The starting design is an antibody Fv directed at an immunity protein Imm33 domain-containing protein from Pseudomonadota.

Target: MTKKFFLSADQIAPIFPDLGGCLATDRIVVDGQRVGYMYRTKPIRPEDSGWRFFAGDEDEAYMAVQSHHDVYQVNTILNYDPSILPFIDAEIGSKFERDEEGDFVLLDEEA

Starting design: VH: QVQLQQSGPRLVRPSQTLSLTCAISGDSLGADLDILSWIRQSPSRGLEWLGRTFAKRPSYNYYAVSVKSRITVNPDTSRNQFTLQLNSVTPEDTALYYCARLVFGIGSGEINYYWGQGTLVTVSS VL: QSALTQPASVSGSPGQSITISCTGTSSELGDRDFVSWYQQHPDKAPKVLLYDGRPASSGVSSRFSGSKSGNTASLTISGLQAEDQADYHCSSTESLDNTVFGGGTKLTVL

The two are predicted to dock like this:
Amino acid sequence: MTKKFFLSADQIAPIFPDLGGCLATDRIVVDGQRVGYMYRTKPIRPEDSGWRFFAGDEDEAYMAVQSHHDVYQVNTILNYDPSILPFIDAEIGSKFERDEEGDFVLLDEEA
Amino acid sequence: QVQLQQSGPRLVRPSQTLSLTCAISGDSLGADLDILSWIRQSPSRGLEWLGRTFAKRPSYNYYAVSVKSRITVNPDTSRNQFTLQLNSVTPEDTALYYCARLVFGIGSGEINYYWGQGTLVTVSS
Amino acid sequence: QSALTQPASVSGSPGQSITISCTGTSSELGDRDFVSWYQQHPDKAPKVLLYDGRPASSGVSSRFSGSKSGNTASLTISGLQAEDQADYHCSSTESLDNTVFGGGTKLTVL
């Protein structure tokens, strides 16, 4: 049984279709939640952007189910949450979460 | 009905700063994804993308390499407008300048791309 | 520095189909699925026809279609009409800081 995605293929616009691949959880692509936590890691292959997207409510038990996340195009996640776009060129190692106003802020390393 | 209305000087002297304003009517700036751009057109260069910014904080600005050292694009959501400033202009900057606004409906797949009518700017002594 | 190459002009008769080409490098076109196409009538701003292969608005006729093979993208206009006489520009966005246009093609409807 294939996943029942929140957005159908005709709802995915080619906003920036060549931003590479990423990982995202079903909270976003199945449940339709916005991105609440994201980070960019070292790409594991040439087509990987390094981006990893989460709604922010995924607990350890949720993440232990491998089918709860999968590989997508960054453009696909951009259609679920366009607010990630300004940050997509952030350096490898960058991490973001939303503040109380709902805007993404860069997370600092502990000094 | 969304419209982009451009304003600014039509004649600028070399070495001065070119400043243009693009005002939006029929909609409010500040939707989650408003991509605000400036493009210019000249007989010698054709259409040339200059830069883009976003109508929401934090403001990340992206500029073409050819103008990156001289250009600033700023949104002003309180006045429902955005601006171009191009420093240290030369006659090579003479062109028809357009503002443009690209808007995506969240989850709809719809694309709306609005252009201003253009402002011909001459850089001359 | 137009990064994308288009023929300077093309012509066709009412009712015919015509194709406008747009050629670039691998990074500009070859690695992309689609490009964008704009129509520009004299003394008017460009109007987007196809944004990365998708019709940009409900006002765009289905007579306009795009395709891409390798480093060449094509705009096809079927059922040519007098109102289609205009300049046509292709465009590619490689990254947030790199959008390029073709030199433009003047379409004459005879």

Residues are numbered sequentially along each chain. The Fv sits mainly on two parts of the target. Heavy F54, Y60 and Y62 meet the helical patch around target P86, while CDR-H3 and the light chain follow the stretch from target D10 to D18. Heavy L33 and light L96 each bridge the two. All structures and binding effects described here come from computation rather than measurement.

## Mutant 1

Light R32 in CDR-L1 forms a salt bridge with target D18. What does light R32->Y do?

Prediction: Computed binding goes down. The mutant cannot be placed reliably, but losing the charge pair is a plausible cause.

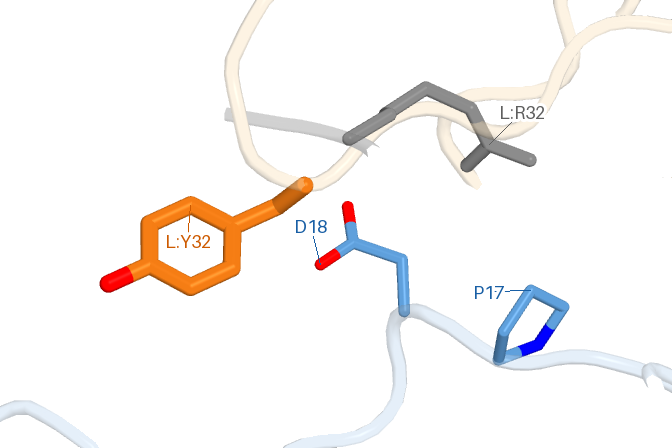
Light R32->Y near target P17 and D18, with the old side chain gray, the new one orange and target residues blue. Each close-up shows one of several predicted models, with close polar atoms joined by dashes; the text goes by what most predictions agree on, which may be fewer bonds.

## Mutant 2

Heavy R57 in CDR-H2 only grazes target D103. How does heavy R57->K compare?

Prediction: It ranks about the same, so the start remains the running best. Lysine rests against target D103, but exchanging one flexible cation for another seems to add little.

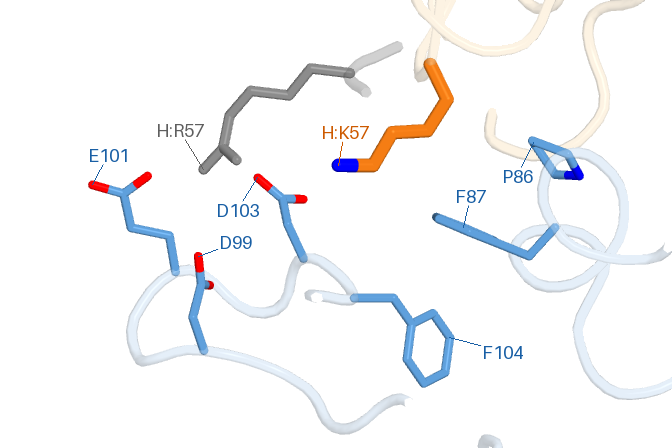
Heavy R57->K near target P86, F87 and D103.

## Mutant 3

Light D52 in CDR-L2 touches target P14 and P17, and light L96 in CDR-L3 touches target F16, L85 and I88. What follows from light D52->W/L96->F?

Prediction: Predicted binding is weaker, with no dependable pose. Either larger side chain might crowd the interface.

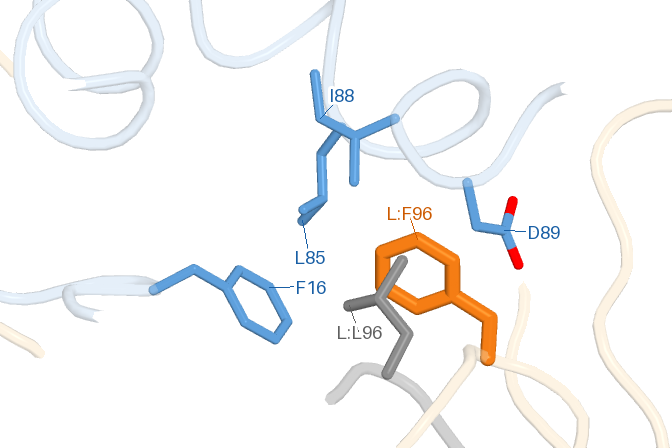
Light L96->F near target F16, L85 and I88.

## Mutant 4

What if light L96->I reshapes the side chain lying against target F16, L85 and I88?

Prediction: The mutant ranks worse. Its contacts are uncertain, though isoleucine branches closer to the backbone and may fit this hydrophobic site less well.

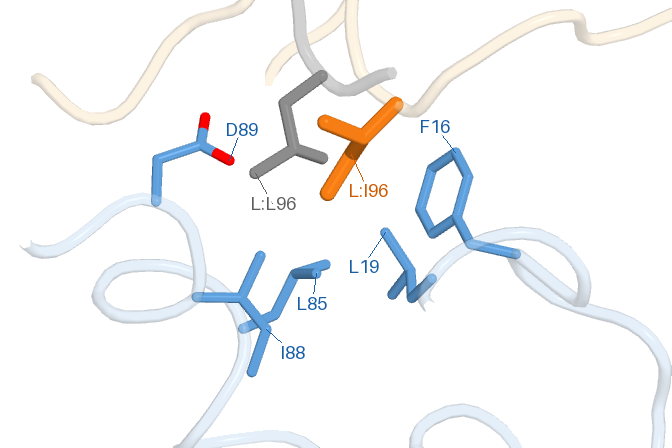
Light L96->I beside target F16, L19, L85 and I88.

## Mutant 5

How does light L96->F fare alone, at that same cluster of target F16, L85 and I88?

Prediction: Predicted affinity decreases, even without the tryptophan of mutant 3. The placement is again unclear, so a poor fit for the rigid ring is only an inference.

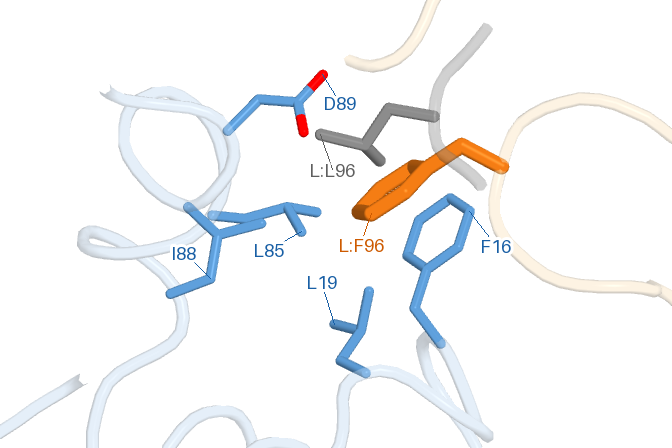
Light L96->F beside target F16, L19, L85 and I88.

## Mutant 6

Heavy R57->Y replaces the arginine that skims target D103. What is the effect?

Prediction: Computed binding goes up sharply, making this the running best. The tyrosine lies against target P86, F87, D103 and F104 and hydrogen-bonds to the backbone of target F104. Heavy K56 gains a salt bridge with target D103, while light R54 loses its hydrogen bond to the target I12 backbone. A broad ring probably covers this proline and phenylalanine surface better than arginine or lysine can.

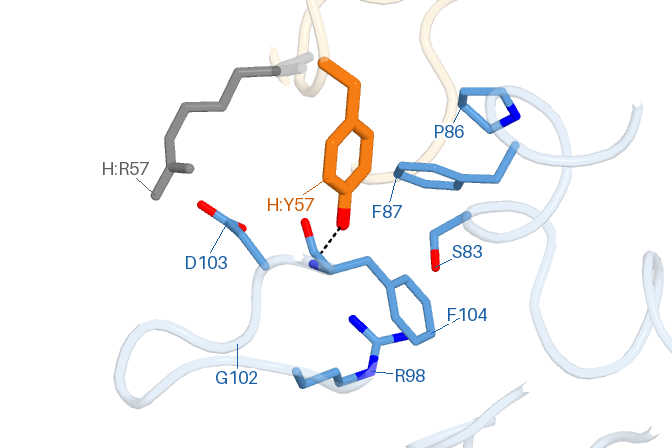
Heavy R57->Y with target P86, F87, D103 and F104.

## Mutant 7

Heavy Y60, also in CDR-H2, rests on target P86 and F87. What happens with heavy Y60->K?

Prediction: Predicted affinity increases, and the mutation joins heavy Y57 in the running best. Lysine keeps both contacts, and heavy Y62 gains a hydrogen bond to target D89. Heavy D32 and F104 now reach target S83 and A13, respectively, although heavy Y57 loses its hydrogen bond and light L96 leaves target I88. Lysine's hydrocarbon stem may supply enough packing while its charge suits the acidic surroundings.

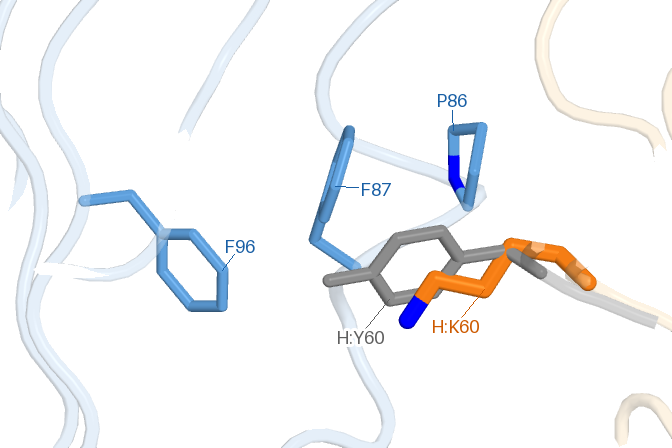
Heavy Y60->K with target P86, F87 and F96.

## Mutant 8

Heavy G109 in CDR-H3 hydrogen-bonds with target Q11, backbone to backbone, and light R54 in CDR-L2 touches target P14. How does heavy G109->L/light R54->N rank?

Prediction: It ranks far worse and yields no trustworthy pose. Leucine may distort a turn that needs glycine, or asparagine may fall short of target P14, but the effects cannot be separated.

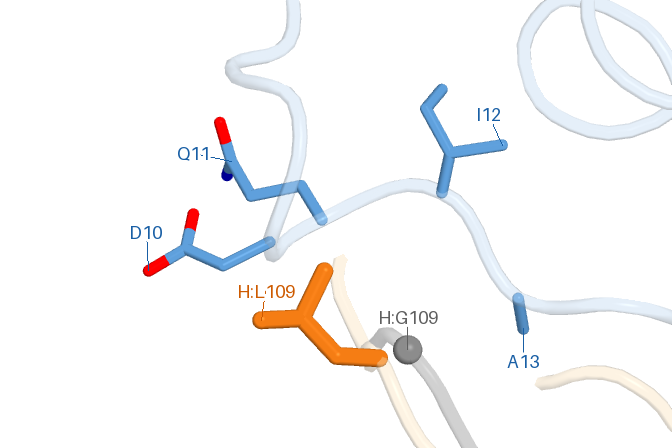
Heavy G109->L near target D10, Q11, I12 and A13.

## Mutant 9

Heavy Y57 covers target P86 and F87. What does heavy Y57->V change?

Prediction: The mutation is predicted to weaken binding greatly. Valine reaches only target P86. Heavy K60 also loses target F87, and heavy D32 loses target S83 and a salt bridge with target R34. New contacts with target D89, from heavy K60 and light L96, do not compensate. The position appears to need a ring's breadth as well as hydrophobicity.

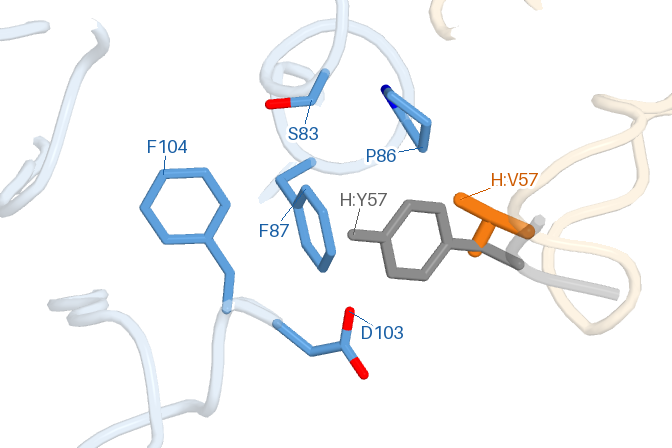
Heavy Y57->V near target S83, P86 and F87.

## Mutant 10

Heavy L102 in CDR-H3 makes no lasting target contact. Light D33 in CDR-L1 hydrogen-bonds through its backbone to target D18, with their negative charges close together. What comes of heavy L102->F/light D33->S?

Prediction: Predicted binding is stronger, and both mutations enter the running best. Heavy F102 reaches target I15, light S33 only brushes target D18, and light F34 now packs against that aspartate. Heavy I111 loses target I15, and light L96 loses target L85. Added packing, relieved repulsion or both could explain the gain.

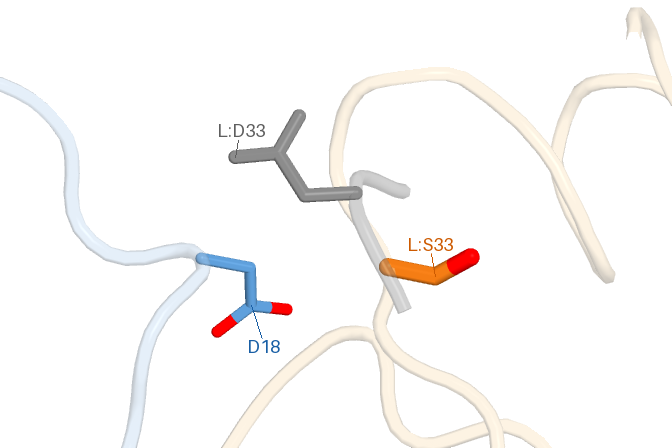
Light D33->S near target D18, with the old binder laid onto the new pose.

## Mutant 11

Heavy F54 in CDR-H2 sits against target L85 and P86. What does adding a hydroxyl through heavy F54->Y do?

Prediction: Computed binding goes down steeply. Tyrosine touches the same residues, so the contacts do not explain the drop. Burying a polar group on this nonpolar surface may be costly.

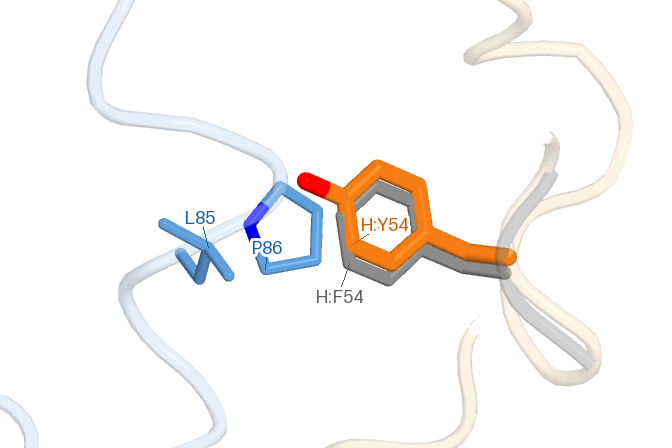
Heavy F54->Y with target L85 and P86.

## Mutant 12

In the running best, light L96 touches target F16. How does light L96->Y fare?

Prediction: It ranks far worse. Tyrosine contacts target F16, L85 and I88 and hydrogen-bonds to the target L85 backbone, and heavy I35 and I111 also gain packing. However, heavy D32, L33 and Y57 lose target S83, P82 and F87, respectively. Accommodating the ring may shift the heavy chain away from the helical patch.

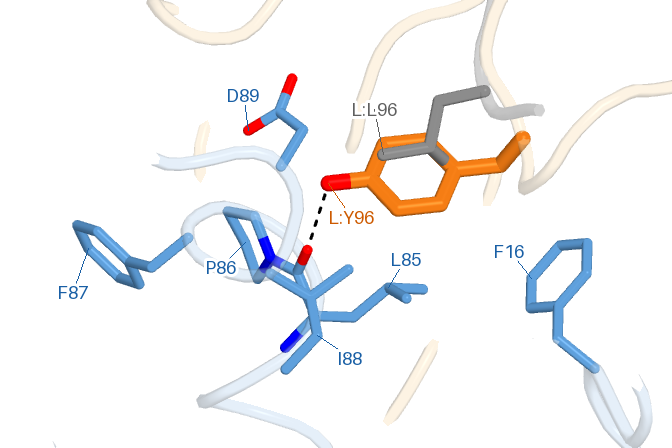
Light L96->Y with target F16, L85 and I88.

## Mutant 13

Heavy Y57 lies on target P86 and F87, while heavy F104 in CDR-H3 meets target A13, I15, N79 and P82. What results from heavy Y57->K/F104->Y?

Prediction: Predicted affinity decreases greatly, and the binding geometry is unresolved. Harm from removing the heavy Y57 ring would agree with mutant 9, but the new hydroxyl's share is unknown.

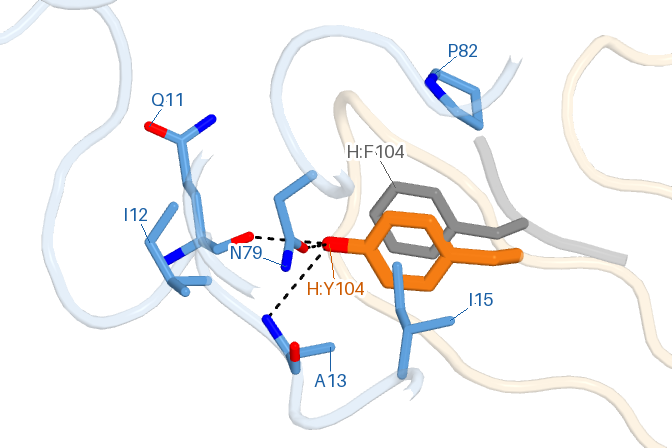
Heavy F104->Y among target A13, I15, N79 and P82.

## Mutant 14

Light Y51, a framework residue, contacts target P14 and I15 and hydrogen-bonds to the latter's backbone. What is the effect of light Y51->A?

Prediction: Predicted binding is much weaker. Alanine scarcely reaches target P14, and light D52 comes near the like-charged target D18, although heavy I111 regains target I15. Losing both the ring and its hydrogen bond is the likely cause.

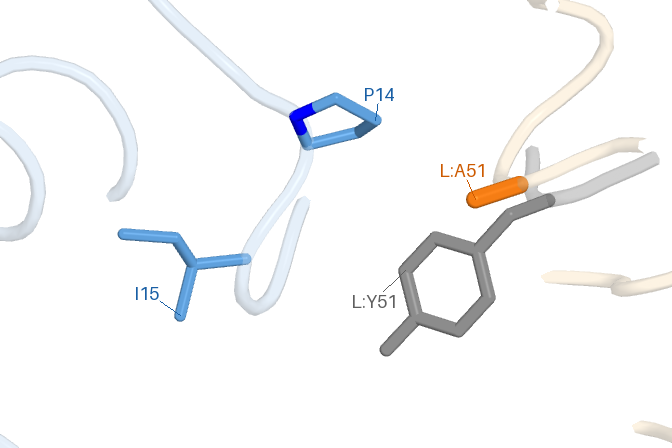
Light Y51->A with target P14 and I15.

## Mutant 15

The backbone of heavy G107 in CDR-H3 hydrogen-bonds to target Q11, and light S95 in CDR-L3 lightly touches target F16 and D18. How does heavy G107->Q/light S95->W compare?

Prediction: The pair is predicted to weaken binding severely. Tryptophan reaches target L19, but glutamine holds no stable contact. Despite some new packing elsewhere, heavy G109 loses its bond with target Q11, heavy F104 loses target A13, and light Y51 loses target P14. The grip on this stretch seems to loosen, though neither mutation can be blamed alone.

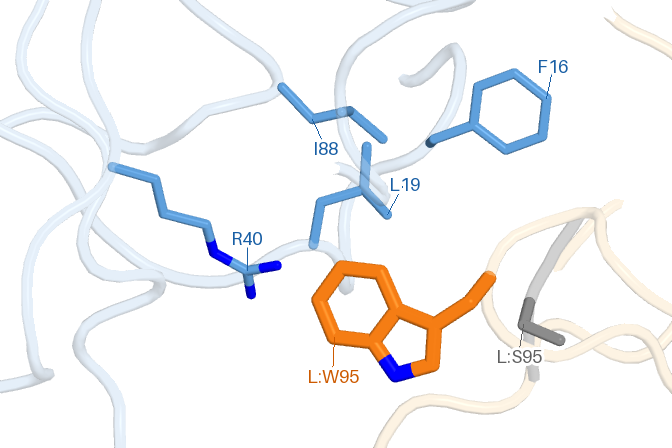
Light S95->W near target F16, L19, R40 and I88.

## Mutant 16

With light L96 resting on target F16, what does light L96->I do in the present background?

Prediction: Computed binding goes down, as in mutant 4. Isoleucine keeps target F16 and adds target L85, so the contacts do not account for the result. Leucine's shape may simply fit better.

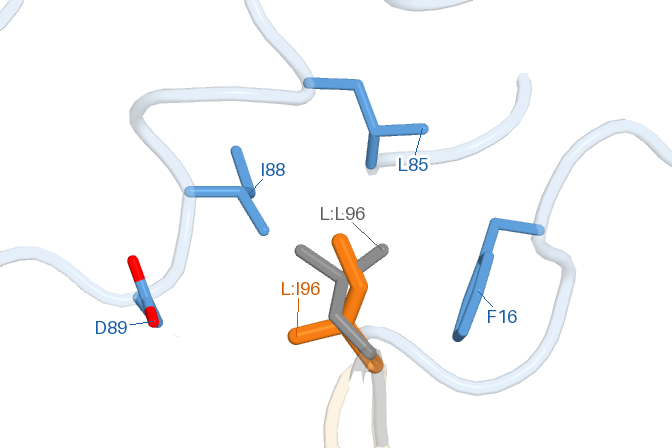
Light L96->I with target F16, L85 and I88.

## The overall best

Mutant 10 is the overall best and ranks far better than the start. It carries heavy R57->Y/Y60->K/L102->F and light D33->S.

Final design: VH: QVQLQQSGPRLVRPSQTLSLTCAISGDSLGADLDILSWIRQSPSRGLEWLGRTFAKYPSKNYYAVSVKSRITVNPDTSRNQFTLQLNSVTPEDTALYYCARFVFGIGSGEINYYWGQGTLVTVSS VL: QSALTQPASVSGSPGQSITISCTGTSSELGDRSFVSWYQQHPDKAPKVLLYDGRPASSGVSSRFSGSKSGNTASLTISGLQAEDQADYHCSSTESLDNTVFGGGTKLTVL

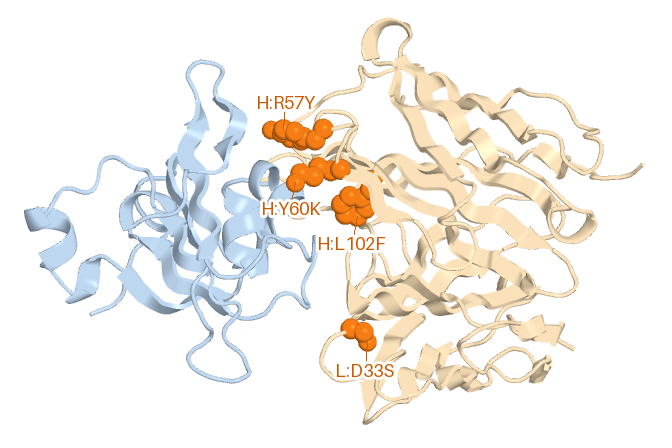
The final complex, with the target pale blue, the binder pale orange and side chains that differ from the start as orange spheres.

## What this target wants

On the helical patch at target L85, P86 and F87, the predictions favor tyrosine at heavy 57, phenylalanine at heavy 54 and lysine at heavy 60, with heavy Y62 bonding to nearby target D89.

Along target A13 to F16, they favor light Y51 for its ring and hydrogen bond, and leucine at light 96. The best design also places heavy F102 and F104 on target I15, neutral light S33 near target D18, and heavy G107 and G109 against target Q11, although support for these comes only from paired mutations.

The predictions argue against trading light R32 for tyrosine, shrinking heavy Y57 or light Y51, adding a hydroxyl to heavy F54, and putting isoleucine or an aromatic ring at light 96, even when that adds local contacts.